Interviewer: At the centre of this site is a target proline, where side chains from the binder's CDR1 and CDR3 converge. The target is a putative Se/S carrier protein-like domain-containing protein from the Terrabacteria group, possibly just one domain of it.

Target: MPLRKKPACVIAFSSTSAAMAAEACFQERGLPGRIIPLPREISEGCGLSWKADPKDEEALTKALDDAGIAYDRTYLVTI

Starting nanobody: QVQLQESGGGLVQAGGSLRLSCAASGSTSGLDMMGWYRQAPGKQRELVAAILDDGKPPYANSVKGRFTISRDNAANTVYLQMNSLKPEDTAVYYCNVIIYRGDFDYDQYWGQGTQVTVSS

Here is the predicted structure of the unmutated complex.
Amino acid sequence: MPLRKKPACVIAFSSTSAAMAAEACFQERGLPGRIIPLPREISEGCGLSWKADPKDEEALTKALDDAGIAYDRTYLVTI
Amino acid sequence: QVQLQESGGGLVQAGGSLRLSCAASGSTSGLDMMGWYRQAPGKQRELVAAILDDGKPPYANSVKGRFTISRDNAANTVYLQMNSLKPEDTAVYYCNVIIYRGDFDYDQYWGQGTQVTVSS
Repeated sequence: MPLRKKPACVIAFSSTSAAMAAEACFQERGLPGRIIPLPREISEGCGLSWKADPKDEEALTKALDDAGIAYDRTYLVTI
Repeated sequence: QVQLQESGGGLVQAGGSLRLSCAASGSTSGLDMMGWYRQAPGKQRELVAAILDDGKPPYANSVKGRFTISRDNAANTVYLQMNSLKPEDTAVYYCNVIIYRGDFDYDQYWGQGTQVTVSS
């Protein structure tokens, strides 16, 4: 059981439909990350979110903007 | 540490129904999301439906109104009722669970997959 922590980027979405559209978009474009439930520490957003390496945040948000997929905001967290 | 066992797949004619089951066993404390993905030949794996602690389950647009996800919390089992099946639903269906381990740490597990084939 790992106890180490490292930074992660978490993208919160305004709806589960947006989160699912984002997953499809990222997969189509070969972008990294995966769906997770919205972490309990994040108080706003829908129940689904995207977890990725912080270095990929710009590519991920650019892809969402290009596809017109709405997201709430990104969070940089230590995990 | 978590084992997933899918069942319920098979061959069915268009318009028919199937019910998939997935039982989670092992270290399931913190089980946060259970869901179903599918992968058709030559395509990427796509999320079909998921069930969370609260809120309405999300569904892929292609299955809304036809598929229903549900769970039995006592048995750590998730179900996918698939009605009005179409040949386009043909795929390997994978159970997926996400377990929250605290501090933004998540474990993800996949089942071995169950084949669903819908003939025209």

How should we read its interface?

Designer: All structures and binding effects here are computed, and none is measured. Numbering runs sequentially along each chain, without an antibody scheme. That proline is the target's Pro37. The nanobody's CDR3 reaches on toward the target's Glu41 and Ile79, while CDR2 and the framework meet the helix bearing Met20 and Glu23.

Interviewer: Take Asp54Asn in CDR2, where the aspartate has no stable contact with the target.

Designer: The predicted effect is positive, and this becomes the current lead. Asn54 finds no lasting partner either, while the salt bridge to the target's Lys5 passes from the binder's Asp103 to Asp105. Removing a charge may help, but no direct contact explains the gain.

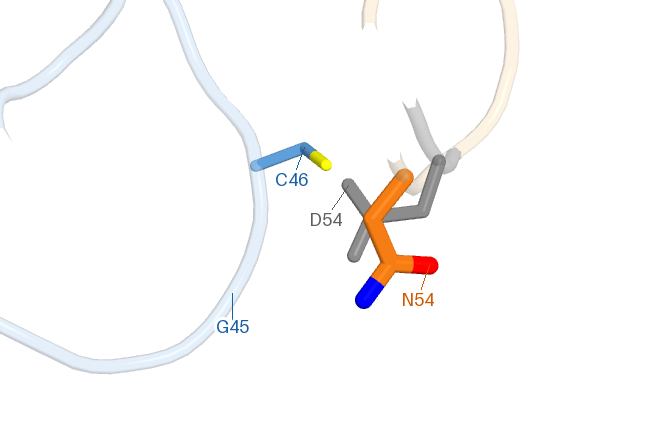
Asp54Asn near the target's Gly45 and Cys46, with the old side chain gray, the new one orange and target residues blue. Each close-up shows one of several predicted models, with close polar atoms joined by dashes; the discussion ignores those that don't recur across predictions.

Interviewer: Ile98 in CDR3 rests against the target's Pro37. What does Ile98Asp do?

Designer: It ranks lower. Asp98 still touches Pro37 and forms a salt bridge with the target's Arg34, but the binder's Tyr37 loses its packing on Glu23, and Tyr106 its hydrogen bond to the Pro37 backbone. In this setting, the new charge pair apparently fails to cover those losses.

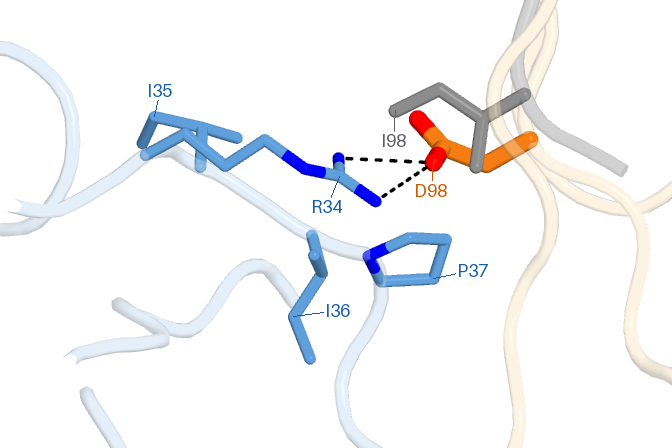
Ile98Asp with the target's Arg34, Ile35, Ile36 and Pro37.

Interviewer: And Leu52Met? This CDR2 leucine lies against the target's Pro37, Gly47 and Leu48.

Designer: The swap is predicted to be tolerated, without a gain, so Leu52 stays. Methionine covers the same residues, although some CDR3 contacts fall away. Either hydrophobic side chain seems to suit this patch.

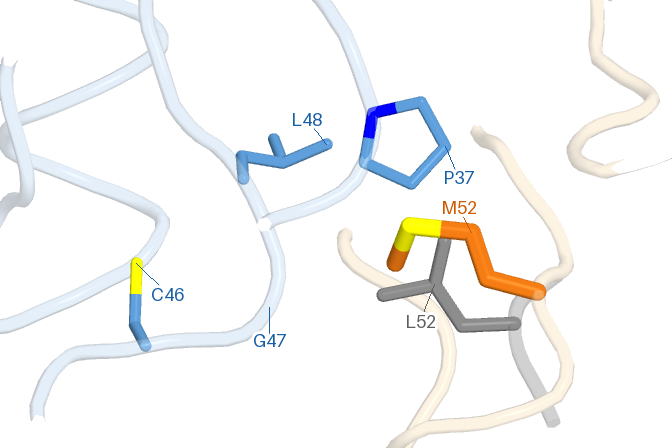
Leu52Met with the target's Pro37, Cys46, Gly47 and Leu48.

Interviewer: Lys56, also in CDR2, has no consistent target partner. What about Lys56Asn?

Designer: The predicted effect is negative, and the variant has no reliable placement on the target. The lysine's contacts offer no explanation.

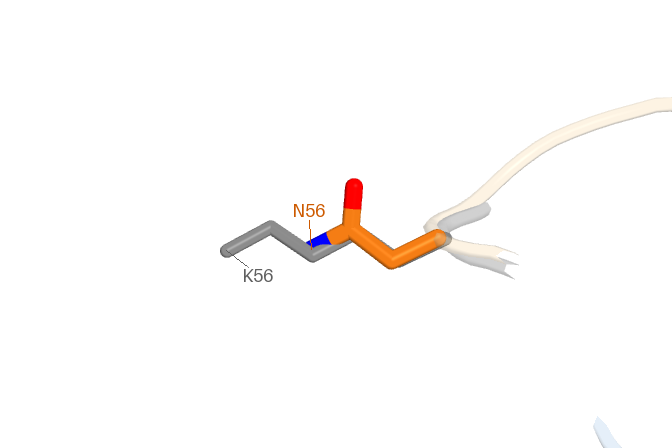
Lys56Asn overlaid on the earlier pose, with no target residue close enough to draw.

Interviewer: Asn54Gln lengthens a side chain that holds nothing steadily. Does that matter?

Designer: The ranking is essentially unchanged, and Asn54 remains. Gln54 also lacks a regular partner, so the extra reach seems to offer nothing.

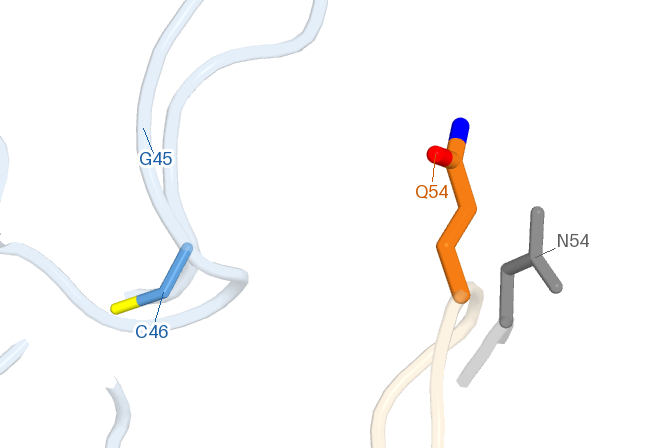
Asn54Gln near the target's Gly45 and Cys46.

Interviewer: Asp105 in CDR3 pairs with the target's Lys5. How does Asp105Leu fare?

Designer: It ranks far lower, with no dependable pose. Leucine cannot form that salt bridge, and a greasy side chain probably suits this charged edge poorly.

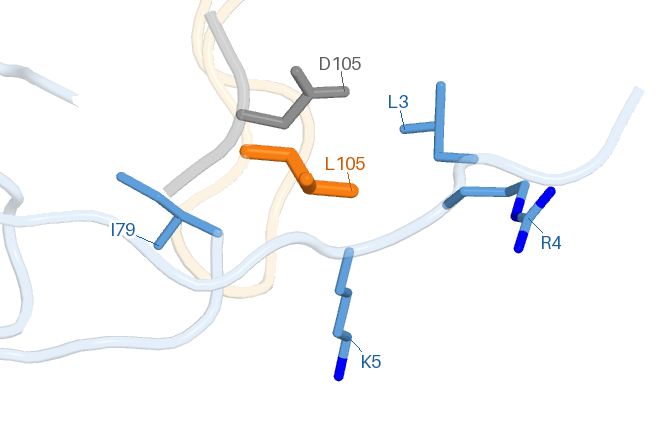
Asp105Leu with the target's Leu3, Arg4, Lys5 and Ile79.

Interviewer: Consider Met33Ile/Pro58Gln. Met33 in CDR1 touches the target's Pro37, and Pro58 in CDR2 sits against Thr16 and Leu48.

Designer: Together they are predicted to be severely damaging, leaving the binding arrangement uncertain. A branched residue at 33 or a longer, polar one at 58 could disturb the packing, but their effects cannot be separated.

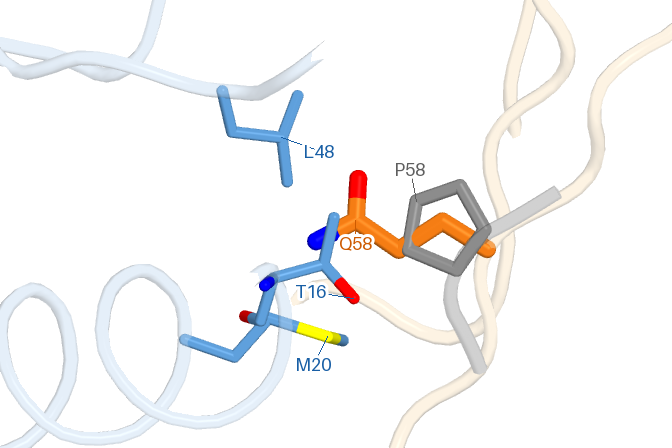
Pro58Gln overlaid on the earlier pose, with the target's Thr16, Met20 and Leu48.

Interviewer: What about Met33Ser/Lys56Asn, combining the methionine on Pro37 with the unpartnered lysine?

Designer: The predicted effect is strongly negative, and no convincing pose emerges. The drop exceeds that of Lys56Asn alone, suggesting that serine adds harm, perhaps because it is too small and polar to cover Pro37.

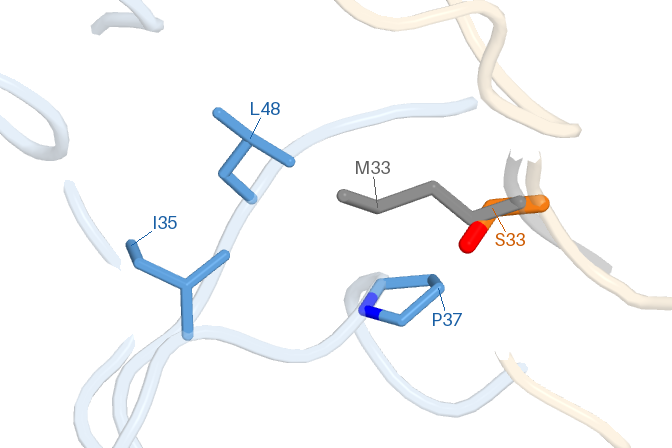
Met33Ser overlaid on the earlier pose, with the target's Ile35, Pro37 and Leu48.

Interviewer: Tyr100 in CDR3 hydrogen-bonds to the target's Glu41. What happens with Tyr100Leu?

Designer: The modelled interface deteriorates sharply, and the nanobody cannot be placed with confidence. Leucine has neither the hydroxyl nor the flat ring, so losing the bond to Glu41 is a plausible cause.

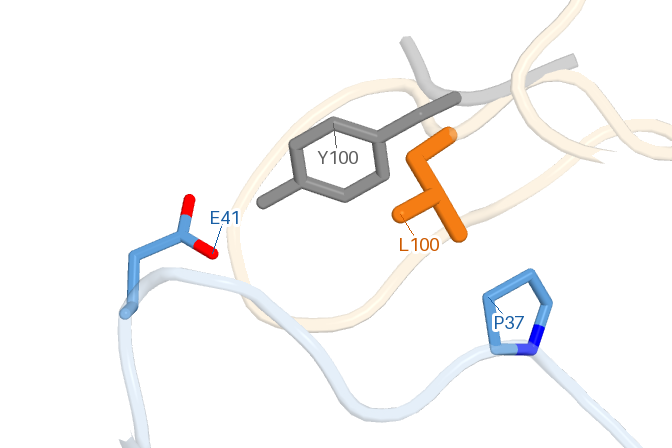
Tyr100Leu overlaid on the earlier pose, with the target's Pro37 and Glu41.

Interviewer: Asp53 in CDR2 makes a salt bridge with the target's Arg40. And Asp53Ser?

Designer: It ranks about level, so Asp53 is kept. Ser53 has no steady contact and the nanobody adopts a different pose, so this says little about whether the original pose needs the bridge.

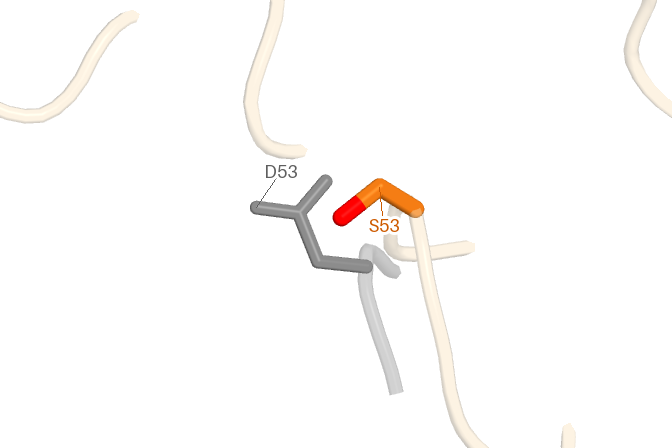
Asp53Ser with the old binder laid onto the new pose, and no target residue close enough to draw.

Interviewer: Asn54Met puts a hydrophobic chain in place of the unengaged asparagine. What follows?

Designer: The predicted effect is neutral, and the current lead stands. Like glutamine, methionine finds no lasting contact, and Tyr106 loses its bond to the Pro37 backbone. A flexible chain appears to be accommodated here without contributing.

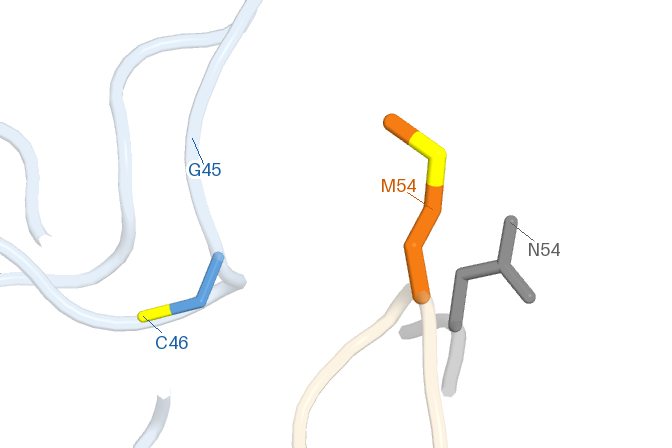
Asn54Met near the target's Gly45 and Cys46.

Interviewer: Asp103 in CDR3 leans on the target's Ile79. How about Asp103Leu?

Designer: That is predicted to be very damaging, with no trustworthy pose. Leucine looks a natural partner for isoleucine, so this contact does not explain it. The aspartate may support the loop's shape or complement the target's Lys5.

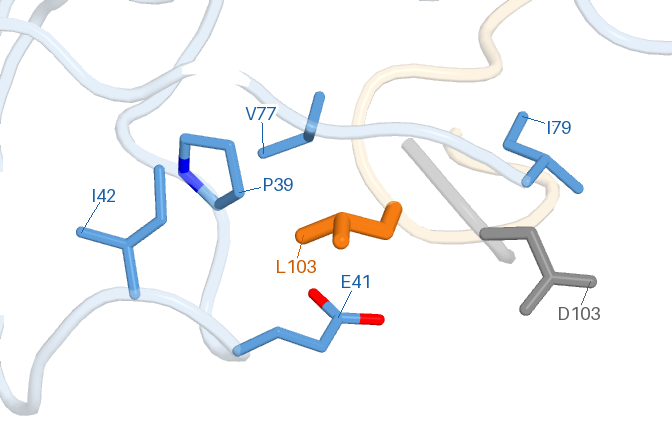
Asp103Leu overlaid on the earlier pose, with the target's Pro39, Glu41, Ile42, Val77 and Ile79.

Interviewer: Tyr59 in CDR2 only grazes the target's Met20. What does Tyr59Arg give?

Designer: The variant ranks lower and has no well-defined pose. A positive charge may be unwelcome beside the hydrophobic methionine, though so slight a contact is thin evidence.

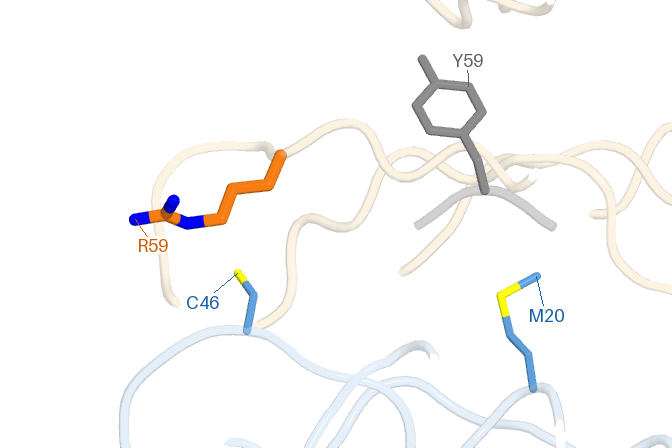
Tyr59Arg overlaid on the earlier pose, with the target's Met20 and Cys46.

Interviewer: Now Pro58Gly/Ile98Asp. The proline contacts the target's Thr16 and Leu48, and the isoleucine contacts Pro37.

Designer: The modelled interface improves, and both swaps enter the current lead. Gly58 just brushes Thr16 and Met20, while Asp98 bridges to Arg34 and still meets Pro37. The binder's Met33 gains the target's Ile36, and framework Leu47 gains Glu23 and Ile35, although the Tyr37 contacts with Glu23 and the Asp105 bridge to Lys5 disappear.

Since Ile98Asp alone ranks lower, glycine makes the difference, perhaps by letting the nanobody settle in a way that suits the Arg34 bridge. Whether Pro58Gly helps by itself is unknown.

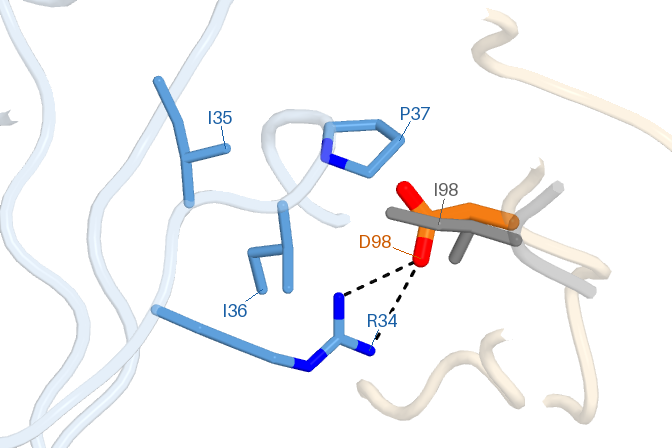
Ile98Asp with the target's Arg34, Ile35, Ile36 and Pro37.

Interviewer: In this lead, Asn54 touches the target's Cys46. What about Asn54Trp?

Designer: The predicted effect is negative. Tryptophan lies against Arg40 instead, and the binder's Asp105 loses contact with Ile79. The bulky ring may fit less well beside Cys46.

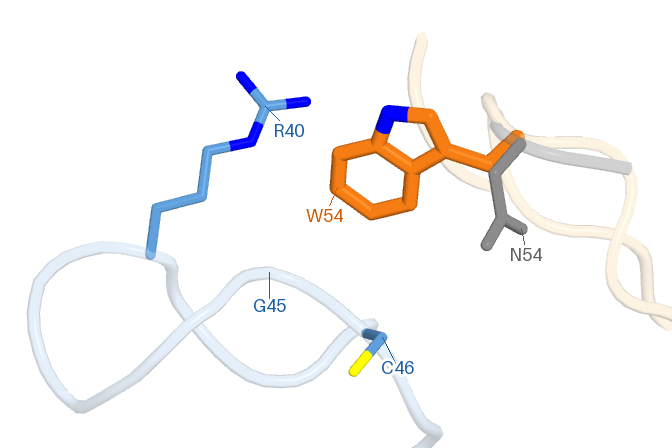
Asn54Trp with the target's Arg40, Gly45 and Cys46.

Interviewer: And Asn54Val, replacing that same contact with Cys46?

Designer: It ranks lower than the current lead. Valine keeps no steady contact, and Asp105 again leaves Ile79. With Cys46 within reach, asparagine seems a better fit than either a branched or a bulky hydrophobic residue.

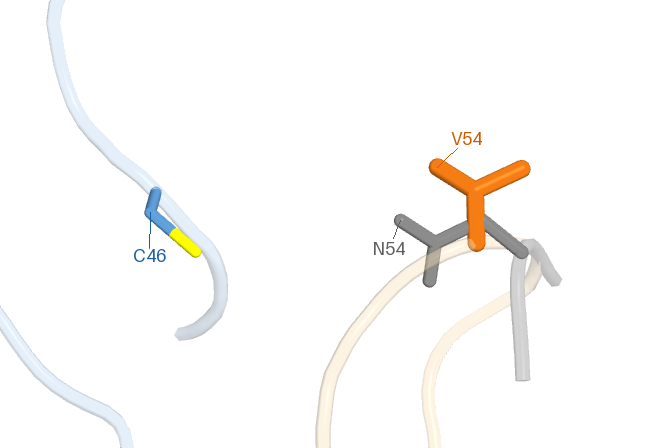
Asn54Val near the target's Cys46.

Interviewer: Gly102 in CDR3 makes only glancing contact with the target's Glu41. What does Gly102Glu do?

Designer: It is predicted to be tolerated but no better, so glycine stays. Glu102 hardly meets Glu41 either, which may be why the like charges cost little. The binder's Phe104 does lose a backbone hydrogen bond to Glu41, and Met33 its contact with Leu48.

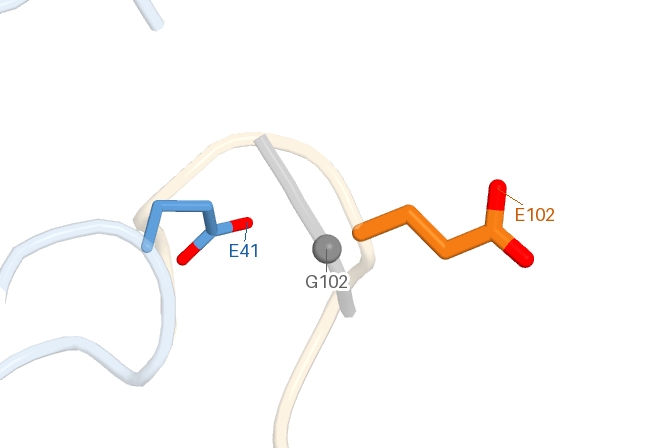
Gly102Glu beside the target's Glu41.

Interviewer: What of Tyr59Ile, at the tyrosine that skims the target's Met20?

Designer: The swap is predicted to be advantageous and joins the current lead. Ile59 touches Met20 just as lightly, so contacts do not account for the gain. Given the arginine result, a compact, uncharged side chain may suit this spot.

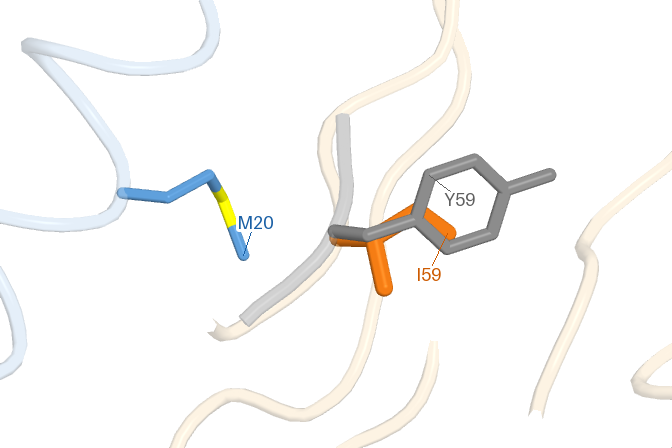
Tyr59Ile beside the target's Met20.

Interviewer: Asp32 in CDR1 rests on the target's Pro37 and forms a salt bridge with Arg40. How does Asp32Phe fare?

Designer: It ranks higher and is carried forward. Phe32 packs against both Pro37 and Arg40, and an aromatic face suits a proline ring and an arginine's flat end, which may outweigh the lost bridge. The binder's Tyr106 gains packing on Pro39 and a hydrogen bond to the Arg40 backbone. Asp103 trades its salt bridge with Lys5 for a backbone hydrogen bond, while Asp105 loses its contacts with Lys51 and Ile79.

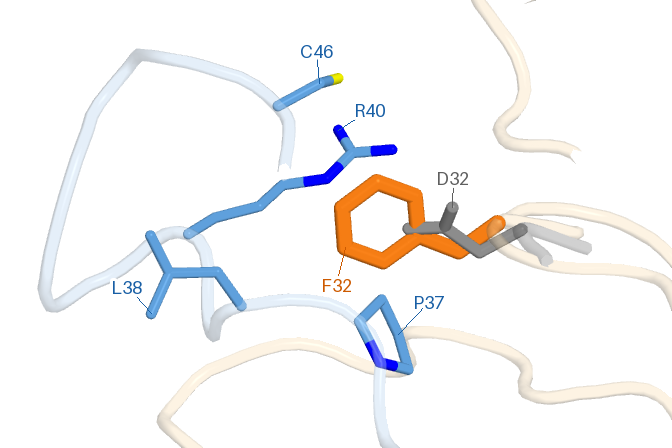
Asp32Phe with the target's Pro37, Leu38, Arg40 and Cys46.

Interviewer: Which design comes out best overall?

Designer: The one carrying Asp32Phe/Asp54Asn/Pro58Gly/Tyr59Ile/Ile98Asp. It ranks far higher than the start, with moderate confidence in its predicted interface.

Final nanobody: QVQLQESGGGLVQAGGSLRLSCAASGSTSGLFMMGWYRQAPGKQRELVAAILDNGKPGIANSVKGRFTISRDNAANTVYLQMNSLKPEDTAVYYCNVDIYRGDFDYDQYWGQGTQVTVSS

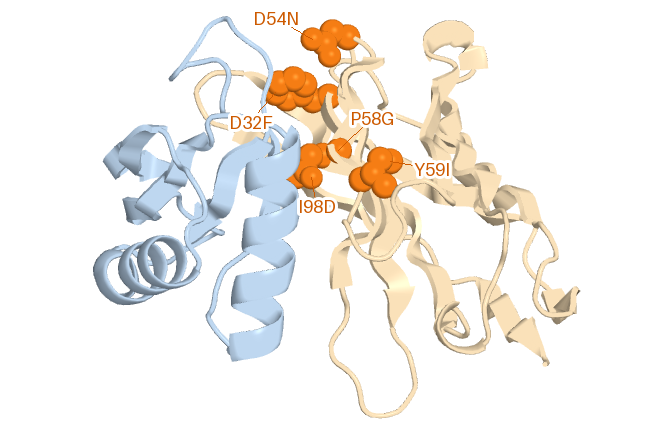
The whole final complex, with the target pale blue, the binder pale orange and side chains that differ from the start as orange spheres.

Interviewer: So what does this target want from a binder?

Designer: The predictions favor hydrophobic cover around the target's Pro37, supplied by the binder's Phe32, Met33 and either leucine or methionine at 52. Framework Leu47 packs against the target's Met20, Glu23 and Ile35, and Phe104 against Val77 and Ile79. Around that core they favor polar partners: the binder's Tyr100 and Tyr106 hydrogen-bonding to Glu41, Asp53 facing Arg40, and Asp98 facing Arg34, the last an advantage only alongside Gly58. At the margin, they prefer asparagine at 54 and isoleucine at 59.

They disfavor leucine in place of the binder's Tyr100, Asp103 or Asp105, tryptophan or valine at 54, asparagine at 56 and arginine at 59. Replacing Met33 also looks risky, though it is only changed in pairs. Salt bridges alone are a poor guide here, since the modelled interface can deteriorate while gaining one and improve while losing one.